# Fitting a helical minibinder to the strands of a transmembrane sensor

A surface that mixes greasy side chains with arginines and exposed backbone poses an awkward problem: a binder has to cover the nonpolar parts without leaving the polar groups buried and unpaired. That was the situation on this target, a transmembrane sensor from Alphaproteobacteria, or possibly one domain of it.

Target sequence: MAKAEPLGSLVARIARWLPGRVIVADAALGRTRIRGLFDISDPERALDAAVRPTGGRLRRVSGLLAVISSV

Starting 86-residue minibinder: SNENKLFKKYANEIDDHIDELDKLLKDFKAGKYSKKEKKDKMKAINKAADALQKSLLAAAKLTKLSDIGKVFNEFKDEIKKLAALP

Predicted starting complex, target first:
């Protein structure tokens, strides 16, 4: 079982495997601790799975940018 | 509270700008356009990207975010690469 880590740290690890850039547009959201196993072989799915438990939103711009925010 | 209203305002602006930019980029990638048409479309793309950046930076002030500017500049560099494609 993976230890809980801040969303921001988890996103940074996942983003290394994505072609675009990822912005966490809410510092409180970035500090939210997330537990789980995240499959970096499918980093888009991993990103969705990481954001969902925070209640945050994940929005994408044509594979070039992803924006994670609380609203 | 006033902070919640302002945060929701910027969230709605971000949604609108993302939708517009996404549509413009998909059109640019999918279409066959003359050099002049590509130039005109890139002006609209850059305007939408600037609007998104402005909204993200405004939201960042409310939440004390990490430096969004650096990441967004990298994104704008990728947009410039699209403009250079034949």
């Amino acid at each position: 079982m993976a230890k809980a880590e801040p969303l921001g740290s988890l996103v940074a690890r996942i983003a290394r495997w994505l072609p675009g850039r990822v912005i966490v547009a809410d510092a409180a959201l970035g500090r939210t601790r997330i537990r789980g196993l995240f499959d970096i072989s499918d980093p888009e799915r991993a990103l969705d799975a990481a954001v969902r438990p925070t209640g945050g939103r994940l929005r994408r711009v044509s594979g070039l940018l992803a924006v994670i925010s609380s609203v | 509270s006033n902070e919640n209203k302002l945060f929701k305002k910027y969230a709605n602006e971000i949604d609108d700008h993302i939708d517009e930019l996404d549509k413009l980029l998909k059109d640019f990638k999918a279409g066959k356009y003359s050099k002049k048409e590509k130039k005109d479309k890139m002006k609209a793309i850059n305007k939408a990207a600037d609007a998104l950046q402005k909204s993200l930076l405004a939201a960042a002030k409310l939440t004390k975010l990490s430096d969004i500017g650096k990441v967004f500049n990298e994104f704008k560099d990728e947009i410039k690469k699209l403009a250079a494609l034949p």

All structures and binding outcomes here were computed, and none was checked by experiment.

In the starting model, binder helix 1 ran past target R57, R59, V61 and the loop at S62, while helix 3 covered target R21, I23, L64 and L65. Each new design was made from, and compared with, the best so far, called the working design. Residues belong to the binder unless marked as the target's.

## Helix 1 along the arginines and the serine loop

According to the prediction, the I18E/D22F design bound far worse than the starting one. I18 had rested against target R59, V61 and V67, and D22 had hydrogen bonded to the side chain and backbone of target S62. The variant could not be placed reliably, but putting charge on a nonpolar patch and a ring at a polar site could both have hurt.

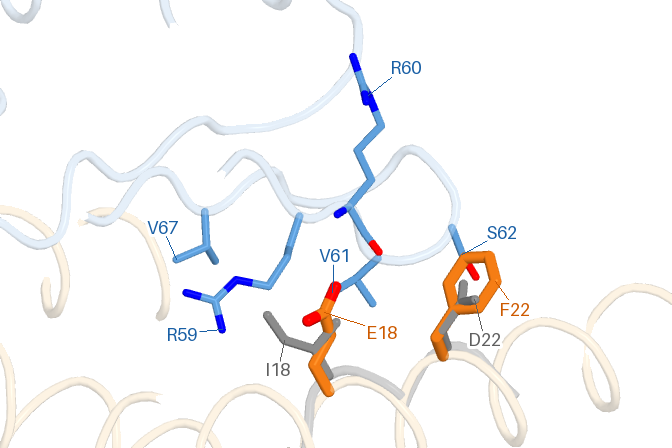
I18E/D22F laid onto the earlier pose, with old side chains gray, new ones orange, and target R59, R60, V61, S62 and V67 blue. Here and below, any dashes link polar atoms that lie close in one sampled model; the text counts only contacts that most of the models share.

When D15E/D22L was made, predicted binding dropped steeply. D15 had formed salt bridges with target R57 and R59. Glutamate kept the charge but lengthened the reach, while leucine had no side-chain oxygen to offer target S62. With no dependable complex to inspect, either could have been responsible.

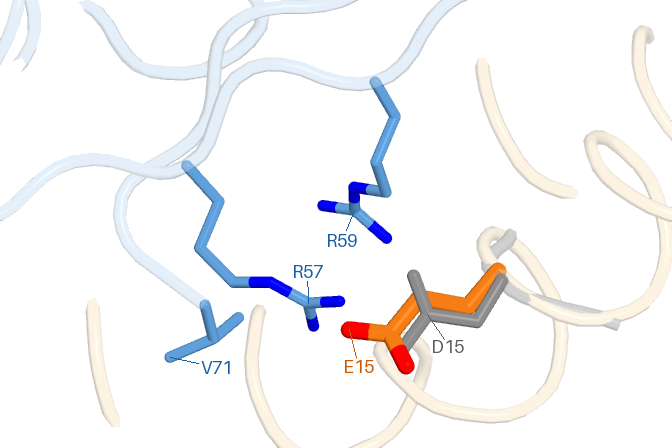
D15E laid onto the earlier pose, beside target R57, R59 and V71.

The model's output for D22E/I68Y was impaired binding, with an uncertain binding geometry. Glutamate may have overshot target S62, or tyrosine may have been too bulky where I68 had leaned on target I23.

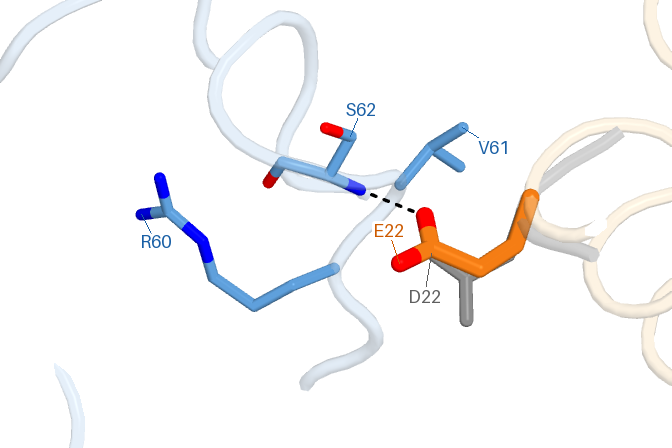
D22E beside target R60, V61 and S62.

With D22P/T63N included, the binder was expected to underperform the working design. T63 had only grazed target A25, D26 and A27. No clear arrangement emerged, but proline was the likelier culprit, since it removes the carboxylate and tends to disrupt a helix.

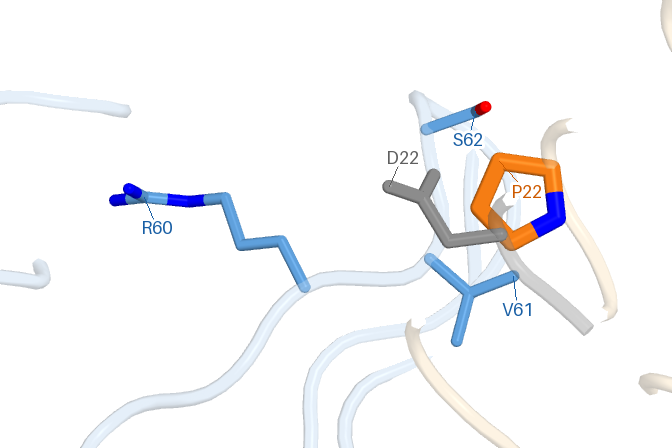
D22P near target R60, V61 and S62.

The prediction had D15W/E78W binding far worse than the working design, and left its placement unresolved. Tryptophan could not replace the salt bridges from D15 to target R57 and R59. That plausibly mattered more than E78's faint contact with target L64, although the changes were not separated.

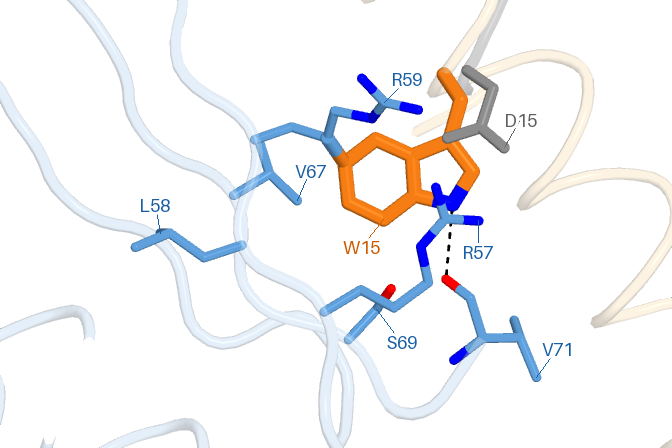
D15W with target R57, L58, R59, V67, S69 and V71.

Making D22K/V71L sent computed binding down, again without a trustworthy structure. Lysine put a long, positive side chain where aspartate had accepted hydrogen bonds from target S62. Leucine added bulk where binder V71 had met target R21 and I23.

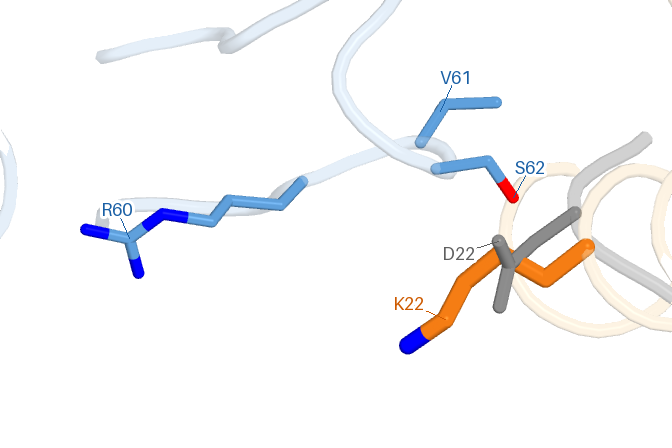
D22K next to target R60, V61 and S62.

For I18L/D22A, the model returned weaker binding and no settled orientation. Leucine preserved the hydrophobic character facing target V61 and V67, though with different branching. Alanine could make no side-chain hydrogen bonds to target S62, which may have been the greater loss. None of the changes so far was kept.

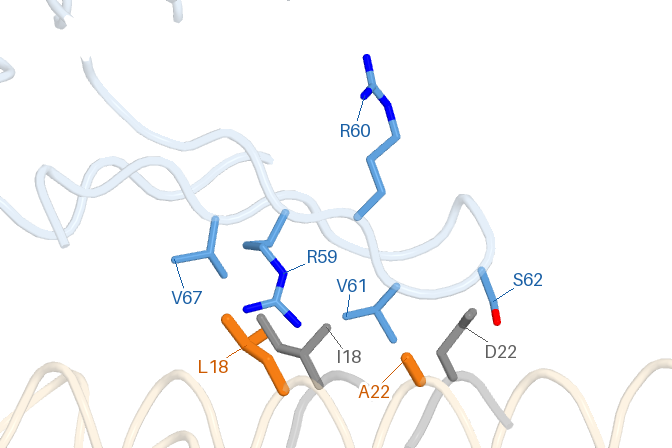
I18L/D22A with target R59, R60, V61, S62 and V67.

## The edges of the interface

With K26N/T63E in place, the binder was predicted to outbind the working design by a wide margin. K26 had hardly reached target S62, whereas N26 hydrogen bonded to it. E63 settled against target A27, which threonine had only brushed, and F7 gained contact with target A25. Firmer contacts at both edges probably helped, though neither change could be credited alone. This became the working design.

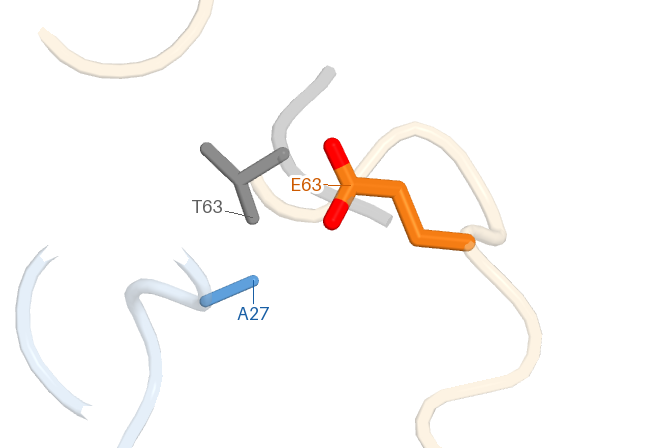
T63E beside target A27, with the old binder laid onto the new pose.

By the prediction, N26S/I79E bound far worse than this working design and was dropped. Serine may have been too short to keep N26's hydrogen bond to target S62, and glutamate introduced charge where I79 had lightly touched the nonpolar target L64. The modelled complex was too uncertain to confirm either idea.

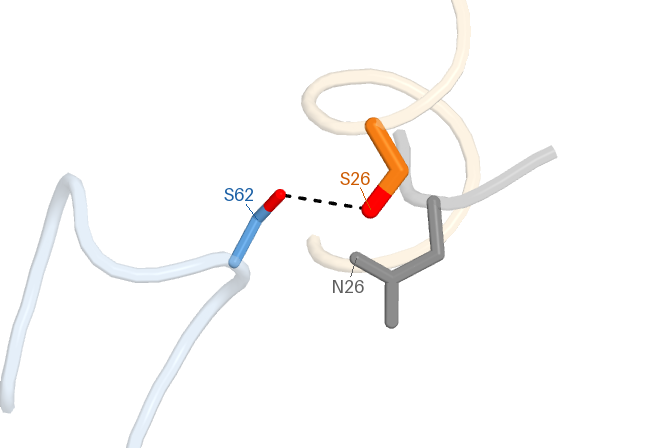
N26S beside target S62.

## Helix 3 and the surrounding contacts

When F75L/E78N was introduced, predicted binding fell. F75 had spanned target L64 and L65, but leucine reached only the latter. E78, which in the working design formed a salt bridge with target R21, became a neutral asparagine lying against target L64. The binder also shifted: among other rearrangements, I14 picked up target R59 while I18 lost target V67. The new contacts apparently did not repay the losses, and the pair was discarded.

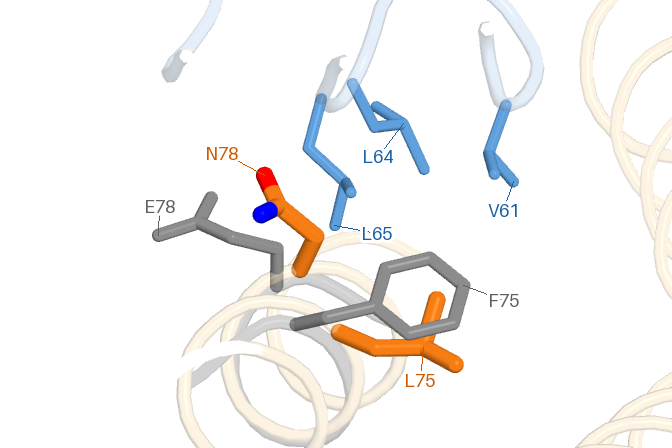
F75L/E78N with target V61, L64 and L65, the old binder laid onto the new pose.

The model reported essentially unaltered binding for F7L/K8I. F7 had contacted target A25 and V71, and K8 had also touched target V71, but neither replacement held a steady contact. Meanwhile binder L65 gained target A25 and D26, and I68 gained target A25, which may have compensated. The working design stayed as it was.

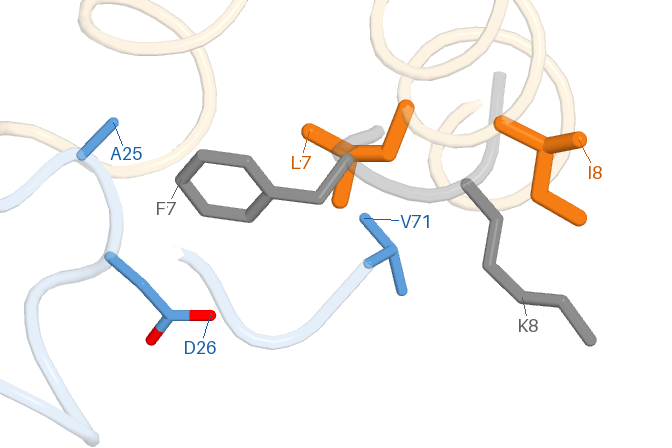
F7L/K8I near target A25, D26 and V71.

Carrying Y33G/I79V, the binder was expected to fall short of the working design, so neither change was kept. The contacts did not explain this: loop position 33 had no stable target contact either way, and position 79 still just skimmed target L64. Glycine might have loosened the binder's own fold.

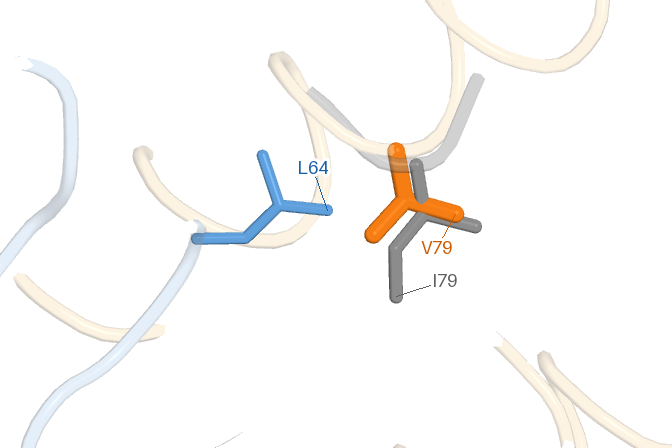
I79V beside target L64.

According to the prediction, F72Y/E78D bound better than the working design, and it took over that role. Tyrosine covered target I23 and L65 as phenylalanine had, and aspartate kept the salt bridge to target R21. That arginine gained contact with F75 and lost it with binder V71, while binder L65 picked up target A25 and D26. The shorter acid may have held the arginine more favorably, but its effect was not isolated.

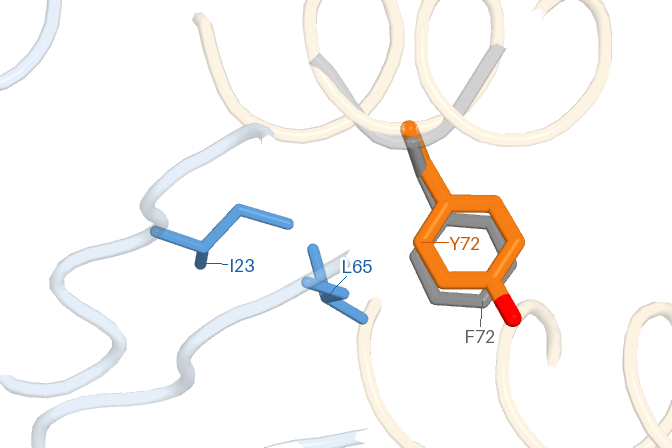
F72Y with target I23 and L65.

## Across both contact helices

Making D22P/Y72E drove modelled binding sharply down, and the pair was rejected. D22 had touched target V61 and hydrogen bonded to the backbone of target S62, while Y72 had covered target I23 and L65. No reliable complex resulted, plausibly because proline disturbed one helix while glutamate put charge on the other's hydrophobic face.

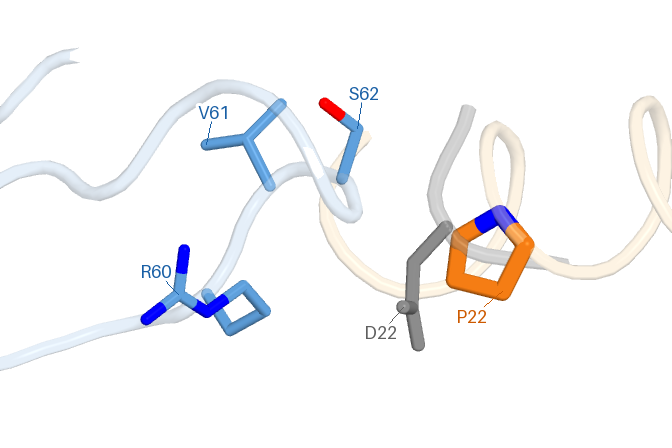
D22P alongside target R60, V61 and S62.

The output for L21S/D22E was severely impaired predicted binding, so it too was set aside. Serine removed the nonpolar bulk that L21 had laid on target V61, and glutamate lengthened the side chain facing target S62. Both were reasonable suspects, though the binder's position remained undetermined.

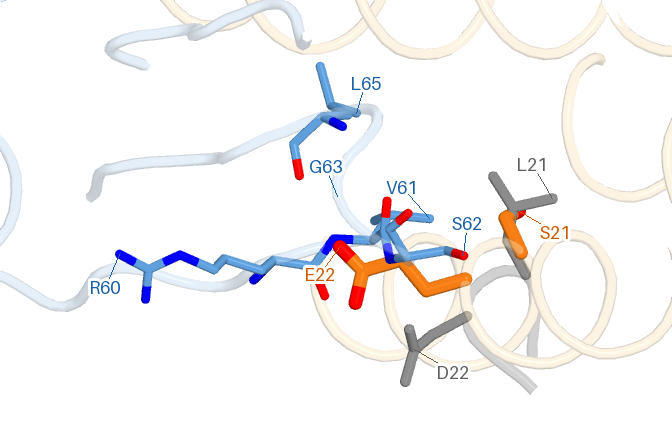
L21S/D22E laid onto the earlier pose, with target R60, V61, S62, G63 and L65.

With A11I/I68V included, the binder was predicted to outbind the working design, and both changes were carried forward. I11 offered target V71 a larger hydrophobic surface than alanine had. V68 kept target I23 but gave up target A25, and L56 on helix 2 now reached target I23 too. Adding bulk at one spot and trimming it at another may have seated the helices better.

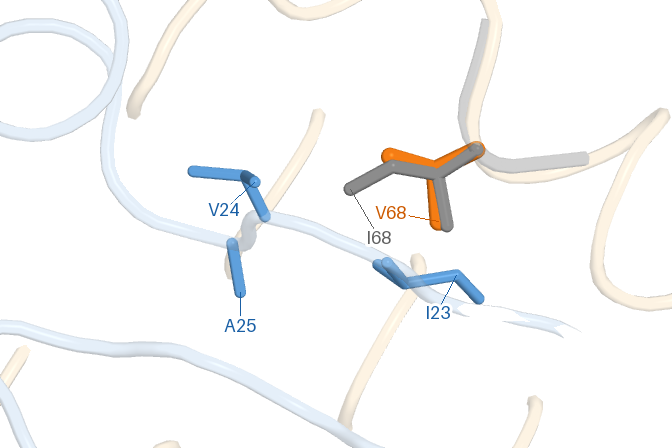
I68V beside target I23, V24 and A25.

The prediction put V71L/Y72F about level with the working design, which was retained. Both positions still touched target I23, and F72 kept target L65, although F75 lost contact with target R21. This suggested that the tyrosine hydroxyl mattered little, unless leucine masked its loss.

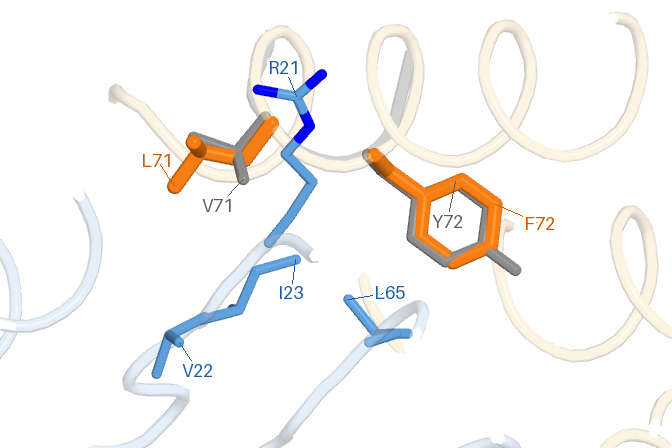
V71L/Y72F with target R21, V22, I23 and L65.

## The whole interface

The best design overall carried A11I/K26N/T63E/I68V/F72Y/E78D and was predicted to bind far better than the start, with a confidently modelled interface.

Final sequence: SNENKLFKKYINEIDDHIDELDKLLNDFKAGKYSKKEKKDKMKAINKAADALQKSLLAAAKLEKLSDVGKVYNEFKDDIKKLAALP

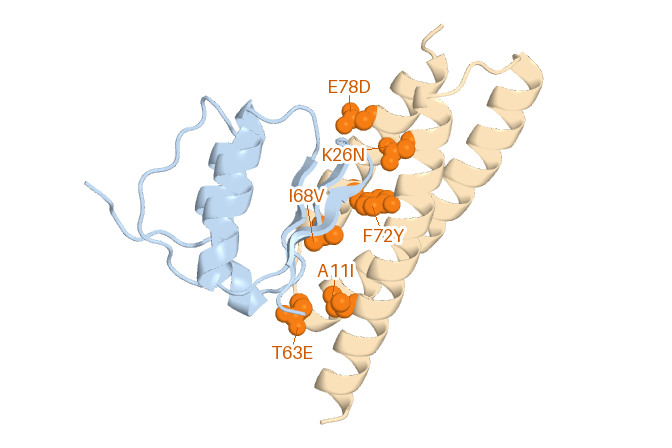
The final complex, with the target pale blue, the binder pale orange and side chains that differ from the start as orange spheres.

Because changes always came in pairs, the preferences of single positions remain inferences. On helix 1, the predictions favored aspartate at 15 for target R57 and R59, with D19 also pairing with the latter. Hydrophobic I11, I18, L21 and L25 covered target V71, V67, V61 and L64. Target S62 was best served by hydrogen bonds from D22, N26 and K29, and every design that replaced D22 fared worse, even with glutamate.

On helix 3, the predictions favored modest aliphatic side chains at 68 and 71 against target I23, aromatic rings at 72 and 75 over target I23, L64 and L65, and acids at 74 and 78 for target R21. Elsewhere, positions 7 and 8 appeared tolerant, and E63 reached the backbone of target A27 despite lying near the like-charged target D26.

The predictions argued against charged or small polar residues at the hydrophobic positions 18, 21 and 72, proline within helix 1, replacing the aspartates at 15 and 22, and giving up the negative charge at 78.